User: A phenylalanine on one strand of the target lies among the heavy-chain loops of an antibody Fv. The target is a type II toxin-antitoxin HicA family toxin from an unclassified Methanoculleus, possibly a single domain of it.

Target sequence: MSRRPANRKARYHQISSTRSISLPRHPVVSGFETIKALKKLGFSFLRQVGSHVQMRKVVEGRRLRVTIPLHDELSTATLNTIVTDVAEFEGMTKEQIYDLLR

Starting Fv: VH: QVQLQESGPGLVKPSQTLSLTCTVSAYSIDDIYFWNWIRQHPGKGLEWIGYISFDGNTNYNPSLKSRVTISRDTSKNQFSLKLSSVTAADTAVYYCARQKLALPLDSWGQGTTLTVSS VL: DIQMTQSPSSLSASVGDRVTITCRASQNIENFVAWYQQKPGKVPKPLIYSANKLQSGVPSRFSGSGSGTDFTLTISSLQPEDVATYFCHQAYKAPQTFGAGTKLELK

In silico complex, binder last:
Amino acid sequence: MSRRPANRKARYHQISSTRSISLPRHPVVSGFETIKALKKLGFSFLRQVGSHVQMRKVVEGRRLRVTIPLHDELSTATLNTIVTDVAEFEGMTKEQIYDLLR
Amino acid sequence: QVQLQESGPGLVKPSQTLSLTCTVSAYSIDDIYFWNWIRQHPGKGLEWIGYISFDGNTNYNPSLKSRVTISRDTSKNQFSLKLSSVTAADTAVYYCARQKLALPLDSWGQGTTLTVSS
Amino acid sequence: DIQMTQSPSSLSASVGDRVTITCRASQNIENFVAWYQQKPGKVPKPLIYSANKLQSGVPSRFSGSGSGTDFTLTISSLQPEDVATYFCHQAYKAPQTFGAGTKLELK
């Protein structure tokens, strides 16, 4: 019963305020898609416990461990936390990280 | 439709190293999945040996970890098991199987019987 | 390590019977339990994942329940083709572990 996962739709959550037009829409992504993006950024799988996966990157004695829930759709809050931590570690903007997830 | 196929010797002498290869078709082993080895002893249940992840990290059953190496060759879309210093207790049917994190082993090879006999 | 204690080790039942097989985890594994069917000479086949979700292509007479430490596989009306050995499996954390199996036979 295995097929190539091909069903992710890129969706954007529009903020409900009319004044939100300048805010980037956050992508709707799964935990697996987030893991795949982090792999491309050089994070390595560390362990899985329950619905949570830890990935880690080590650079010049600095390290970041990121916990990714294995949900089909990550909550906006969870995704933002992951993106914020990764952006700070990589020296990238949050929007640059969100672009990798799109 | 992903397919997995084990290959290797059917008979190995004690103290030798068992070497098995799993060839994967219709799906890349470099994509998001875990690539497992499982064995089943005669008249007994299933034993998880370990996996190699989509990014090459391994995790082994502590009961076997001193004797186990799982590796992959992405250019051939294969992953392999080496089990050193085999004894009669290692006689089993060996399976390779694919797993998405926290979910069941969703695709299995047909299994290959290993007999350890002098 | 998480032990999966499966019972009974064997059972006999008649066509049409409701069959229940249980599995107890040695620690809380939430719902990270799968059930497999293995017919003689065949490879294991997944039936249930996430404790209660039916794998695609599996007849609806199979169902799973439970969470935490106690889990149950149920066959609502046994059919002749259900003669097999059934295993539970935890994928909550490594090392992954299986129950010892339940051999189901027809009376």

How do they fit together?

Model: Every structure and outcome here is a computational prediction, and none comes from an assay. Numbering runs sequentially along each chain.

That phenylalanine is the target's Phe45. The heavy chain covers it and a neighbouring helix bearing Phe32, Ile35, Lys36 and Lys39. The light chain meets the target's Gln48, Val49, Gly50 and Ser51, where the strand runs into a loop.

User: What happens with isoleucine in place of heavy-chain Lys100 and tryptophan in place of light-chain Tyr92?

Model: This design is a poorer predicted binder than the start, which remains the current lead. Lys100, in CDR-H3, rests against the target's Phe32. Tyr92, in CDR-L3, lies along target Val49 and Gly50 and hydrogen-bonds through its backbone to Gln48 and Gly50. With both replaced, the complex has no reliable arrangement, and the blame cannot be divided.

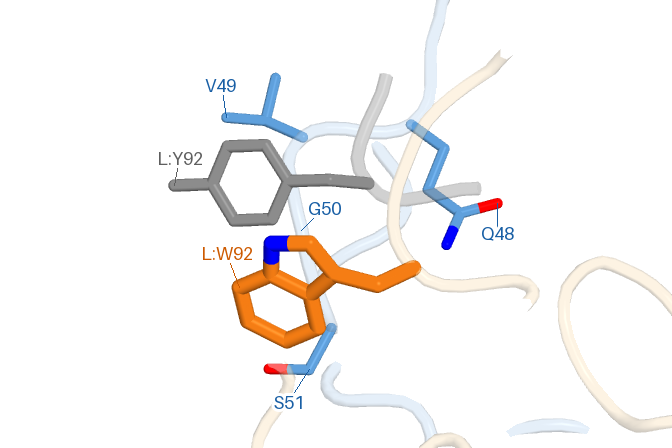
Tryptophan in place of light-chain Tyr92 beside Gln48, Val49, Gly50 and Ser51, with the old side chain gray, the new one orange and target residues blue. Here and below, any dashes link polar atoms that lie close in one sampled model; a bond that most other predictions lack is treated as absent in the text.

User: And threonine in place of light-chain Tyr92, alone?

Model: The predicted effect is negative, and again the Fv's placement is uncertain. Threonine has the same backbone groups, but its short, branched side chain probably cannot cover the target's Val49 and Gly50 as a flat ring does.

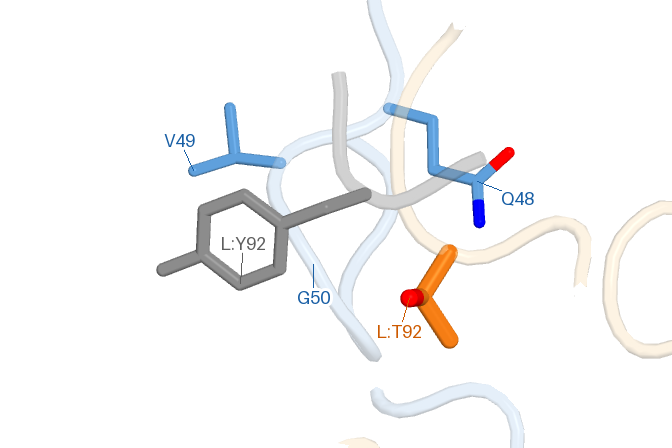
Threonine in place of light-chain Tyr92, with target Gln48, Val49 and Gly50.

User: How about tyrosine in place of light-chain Gln96?

Model: That design is predicted to bind more tightly and becomes the current lead. The CDR-L3 glutamine makes no consistent contact, whereas tyrosine hydrogen-bonds to the target's Gln48. Its longer, stiffer side chain plausibly holds a polar group where glutamine cannot. The gain comes even though heavy-chain Leu101 loses touch with target Leu70.

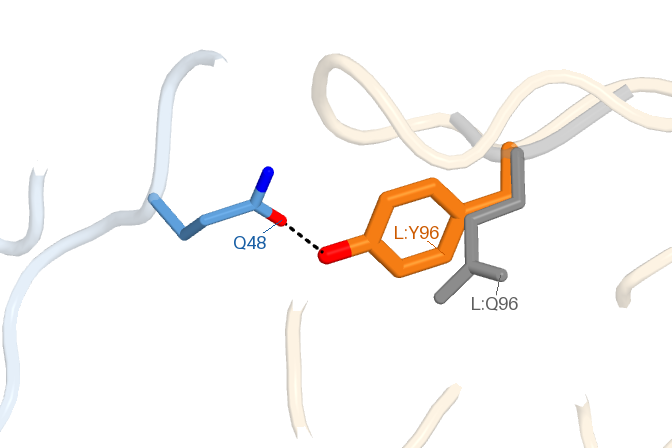
Tyrosine in place of light-chain Gln96, with target Gln48.

User: What does glycine in place of heavy-chain Phe34 do?

Model: Predicted binding is about the same, so the change is not kept. The CDR-H1 ring leans on the target's Phe45, and glycine gives up that contact. Heavy-chain Ser53 now meets Phe45, which may compensate. An aromatic ring seems dispensable at this position.

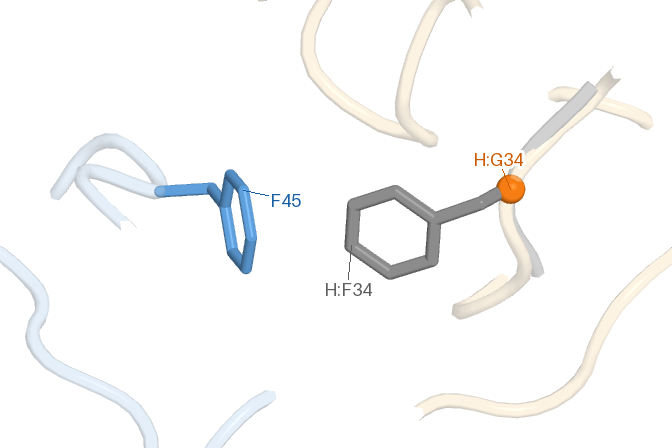
Glycine in place of heavy-chain Phe34, with target Phe45.

User: And serine in place of light-chain Ala91?

Model: The predicted effect is neutral, and alanine stays. Either residue hydrogen-bonds to the target's Gln48 through its backbone, so the added hydroxyl has no evident job. Heavy-chain Leu101 regains target Leu70, without a clear benefit.

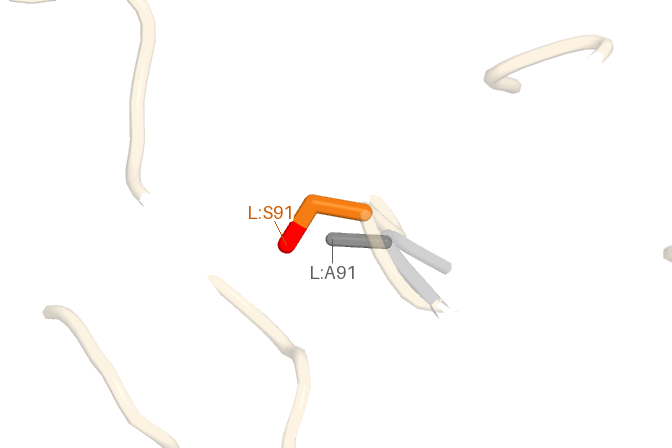
Serine in place of light-chain Ala91, with no target residue near enough to draw.

User: What about arginine in place of light-chain Tyr92?

Model: The design is far less likely to bind, by the model, and is set aside. Tyrosine's contacts with target Gln48, Val49 and Gly50 give way to a complex with no dependable geometry. A flexible, charged chain is probably a poor cover for this uncharged stretch. Together with threonine, it suggests that the ring helps position the backbone for its hydrogen bonds.

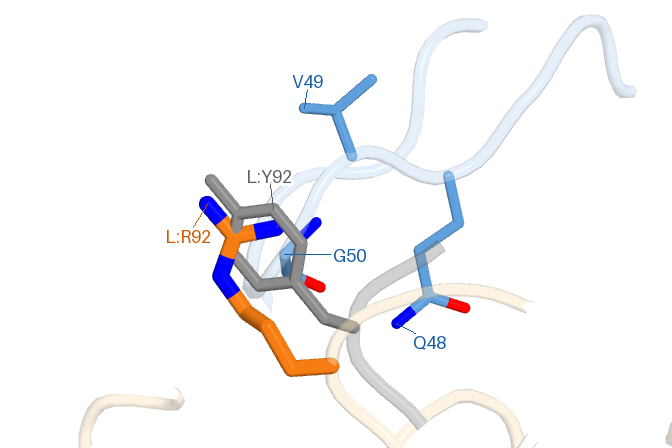
Arginine in place of light-chain Tyr92, with target Gln48, Val49 and Gly50.

User: How does tryptophan in place of heavy-chain Leu101 fare?

Model: It is expected to be a weaker binder than the current lead. In that lead, this CDR-H3 leucine touches the target's Phe32, Phe45 and Gln48. Tryptophan keeps those and reaches Ile35, Val53 and Leu70 too. However, light-chain Ala91 and Tyr92 lose their backbone hydrogen bonds to Gln48, and heavy-chain Phe54 leaves Ile35. The bulky ring appears to make its contacts by displacing its neighbours.

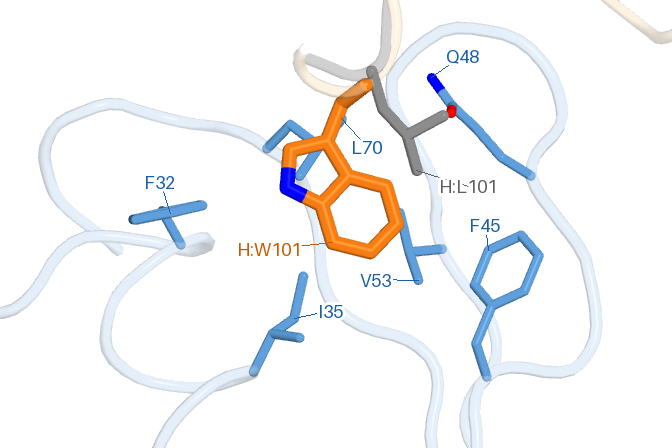
Tryptophan in place of heavy-chain Leu101, with target Phe32, Ile35, Phe45, Gln48, Val53 and Leu70.

User: And histidine in place of heavy-chain Phe34?

Model: This one is predicted to bind more weakly, so the current lead stands. Histidine still touches the target's Phe45, and heavy-chain Ser53 joins it. But heavy-chain Leu101 comes away from Phe45 and Gln48, and light-chain Ala91 loses its hydrogen bond to Gln48. Since glycine is tolerated, the likely trouble is a polar ring in greasy surroundings, rather than the absence of phenylalanine.

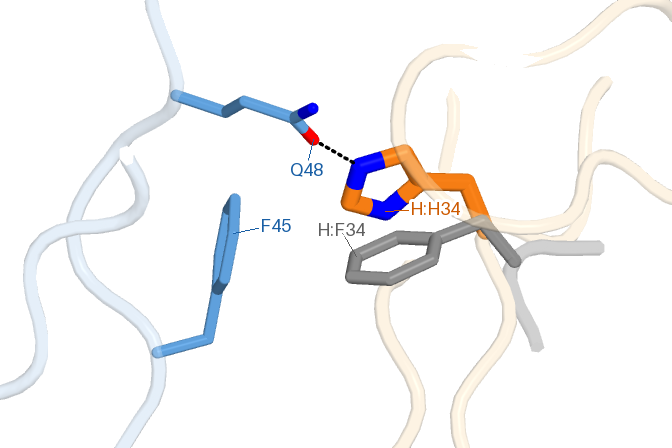
Histidine in place of heavy-chain Phe34, with target Phe45 and Gln48.

User: What about histidine in place of light-chain Phe32?

Model: The result is a better predicted binder, and it takes over as the current lead. The CDR-L1 phenylalanine sits against the target's Gly50 and Ser51. Histidine does likewise and adds hydrogen bonds to Ser51, including its backbone. Here the ring nitrogens have polar partners, which probably outweighs heavy-chain Leu101 slipping off target Phe45 and Gln48.

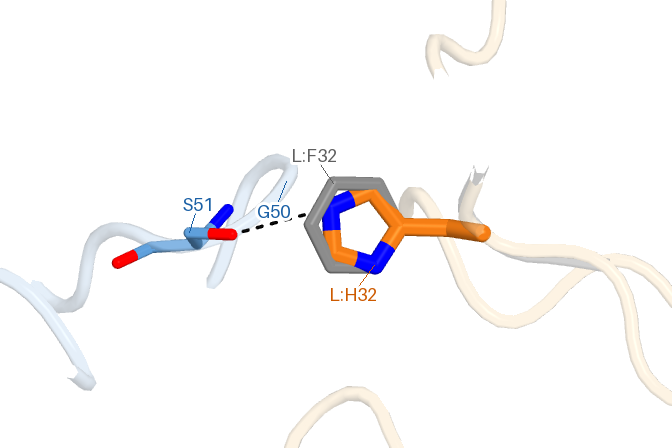
Histidine in place of light-chain Phe32, with target Gly50 and Ser51.

User: What follows from glycine in place of heavy-chain Lys100?

Model: The predicted effect is strongly negative, and lysine stays. Its side chain lies against the target's Phe32, while the glycine design has no trustworthy binding position. Losing that hydrocarbon stem may matter, or glycine may loosen CDR-H3; the contacts cannot distinguish these.

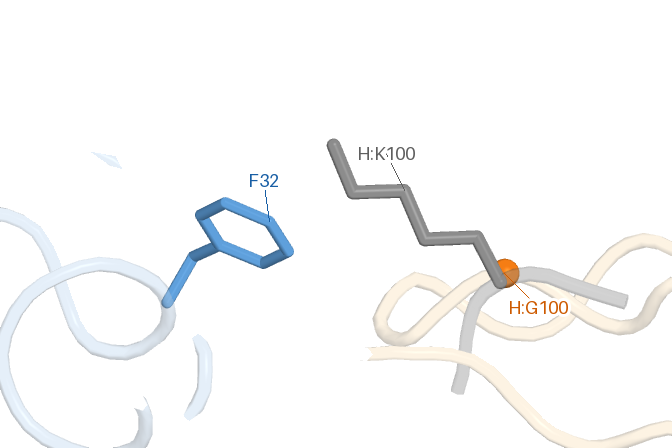
Glycine in place of heavy-chain Lys100, with target Phe32.

User: Suppose the heavy chain has valine in place of Phe54 and tyrosine in place of Lys100?

Model: That design is expected to be a much weaker binder, and neither change is kept. Phe54, in CDR-H2, spans the target's Ile35, Lys39 and Phe45, and Lys100 meets Phe32. With the pair changed, the model cannot settle on a fit. Valine may be too short to bridge helix and strand, but either change could be responsible.

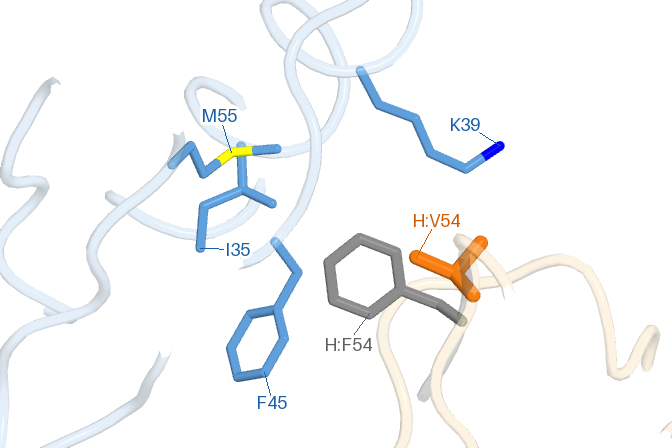
Valine in place of heavy-chain Phe54, overlaid on the earlier design's pose, with target Ile35, Lys39, Phe45 and Met55.

User: And leucine in place of Phe34 with threonine in place of Asn57, both heavy-chain?

Model: The pair is predicted to bind much more tightly, making this the current lead. Leucine touches the target's Phe45 as phenylalanine does. Threonine, in CDR-H2, preserves asparagine's contact with Phe45 and the hydrogen bond to its backbone. The difference shows at heavy-chain Leu101, which gains target Phe45, Val53 and Leu70. Repacking around Phe45 may let it settle into that hydrophobic patch, though neither change can take the credit alone.

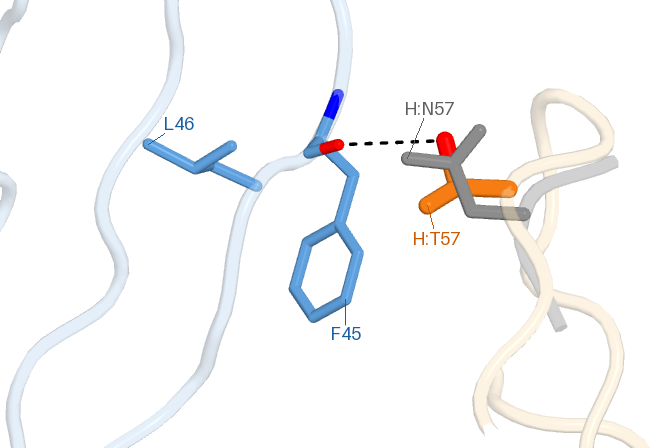
Threonine in place of heavy-chain Asn57, with target Phe45 and Leu46.

User: What does proline in place of heavy-chain Ala102 do?

Model: The design is about equally likely to bind, by the model, and is not adopted. Alanine touches the target's Gln48; proline touches Ser51 and Leu70 instead. Heavy-chain Leu101 exchanges Val53 and Leu70 for Gln48, and heavy-chain Asp30 loses its backbone hydrogen bond to target Lys39. Gains and losses seem to cancel.

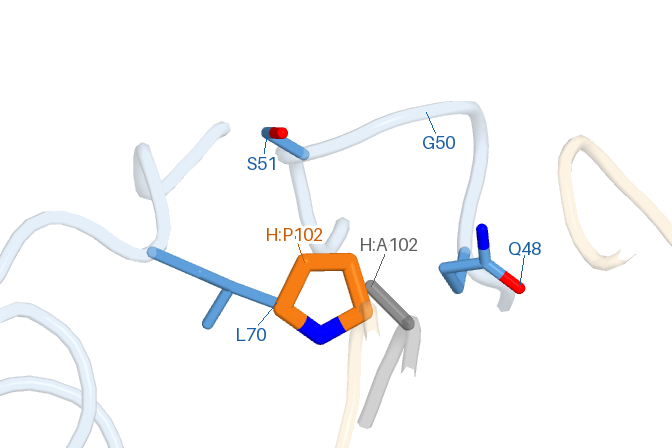
Proline in place of heavy-chain Ala102, with target Gln48, Gly50, Ser51 and Leu70.

User: How about aspartate in place of Glu30 and arginine in place of Lys93, both light-chain?

Model: Predicted binding is essentially unchanged, so the current lead holds. Glu30 only grazes the target's Gly50 and Ser51, and the shorter aspartate makes no lasting contact. Arginine lies against target Val49 just as lysine does. Both changes preserve charge and alter little at the interface.

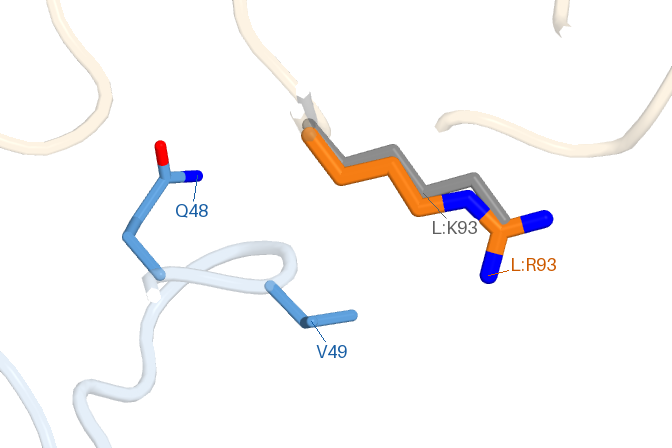
Arginine in place of light-chain Lys93, with target Gln48 and Val49.

User: And glutamate in place of heavy-chain Asp30?

Model: It is neither a better nor a poorer predicted binder, and aspartate remains. Both hydrogen-bond to the target's Lys39 through their backbone, which presumably makes the extra length unimportant.

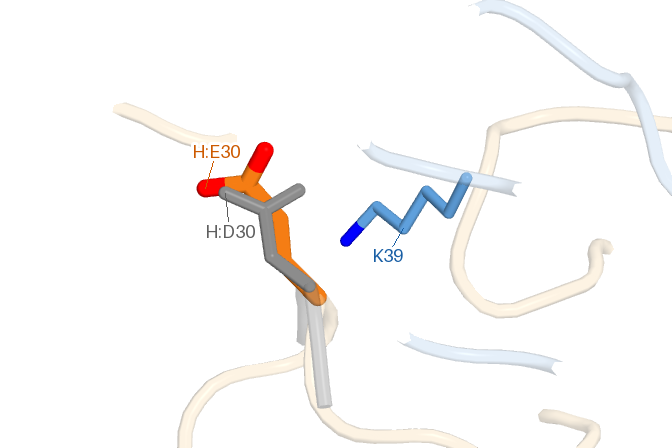
Glutamate in place of heavy-chain Asp30, with target Lys39.

User: What about alanine in place of heavy-chain Ile32?

Model: That makes a far poorer predicted binder, and the change is dropped. This CDR-H1 isoleucine nestles against the target's helix at Phe32 and Ile35. Alanine reaches only Phe32, and heavy-chain Asp30 loses its hydrogen bond to Lys39. A new contact between heavy-chain Asp55 and Lys39 does not make up for it. Isoleucine's bulk probably both covers the helix and steadies the loop.

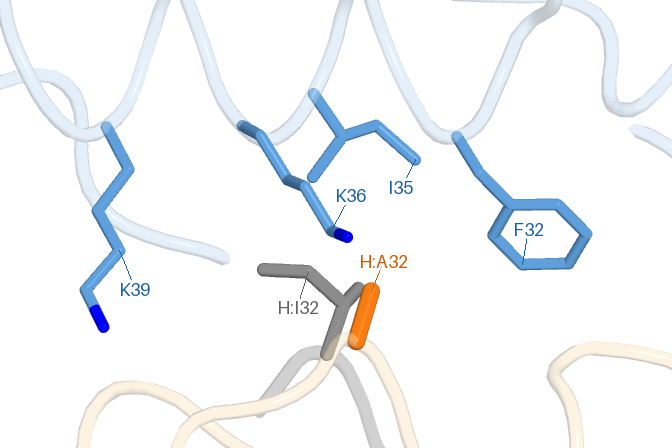
Alanine in place of heavy-chain Ile32, with target Phe32, Ile35, Lys36 and Lys39.

User: Which design is best overall?

Model: The one with light-chain His32 and Tyr96 and heavy-chain Leu34 and Thr57. It is expected to be a much stronger binder than the start, and its interface is modelled with confidence.

Final Fv: VH: QVQLQESGPGLVKPSQTLSLTCTVSAYSIDDIYLWNWIRQHPGKGLEWIGYISFDGTTNYNPSLKSRVTISRDTSKNQFSLKLSSVTAADTAVYYCARQKLALPLDSWGQGTTLTVSS VL: DIQMTQSPSSLSASVGDRVTITCRASQNIENHVAWYQQKPGKVPKPLIYSANKLQSGVPSRFSGSGSGTDFTLTISSLQPEDVATYFCHQAYKAPYTFGAGTKLELK

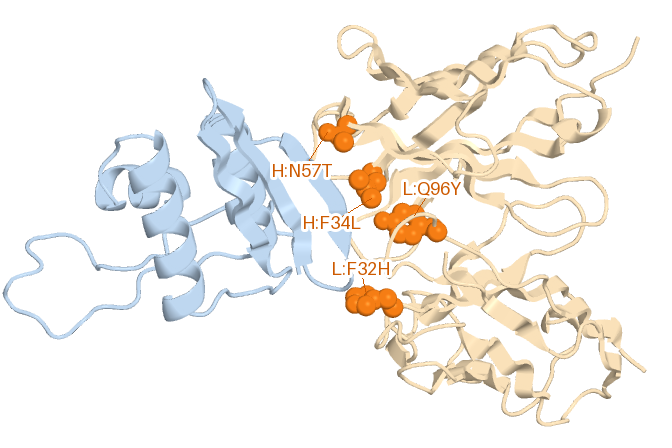
The whole final complex, with the target pale blue, the binder pale orange and side chains that differ from the start as orange spheres.

User: So what does this target want from a binder?

Model: The predictions favor well-fitted hydrophobic side chains over the target's Phe45 and adjoining helix. In the heavy chain, that means Ile32 on Phe32 and Ile35, Phe54 bridging helix and strand, and Leu101 on Phe45, Val53 and Leu70. Leu34 and Thr57 are favored as a pair, with Asp55 and Thr57 hydrogen-bonding to the Phe45 backbone. Lys100 is worth keeping, although it has no steady target contact in the final model.

Along the target's Gln48 to Ser51, they favor light-chain rings that also make hydrogen bonds: Tyr96 to Gln48, His32 to Ser51, and Tyr92 covering Val49 and Gly50 while bonding through its backbone. Conservative changes are tolerated at heavy-chain position 30 and light-chain positions 30, 91 and 93.

They disfavor threonine or arginine at light-chain position 92 and, in the heavy chain, alanine at 32, histidine at 34, glycine at 100 and tryptophan at 101. Extra bulk looks like a poor bargain when it costs the hydrogen bonds to the target's Gln48.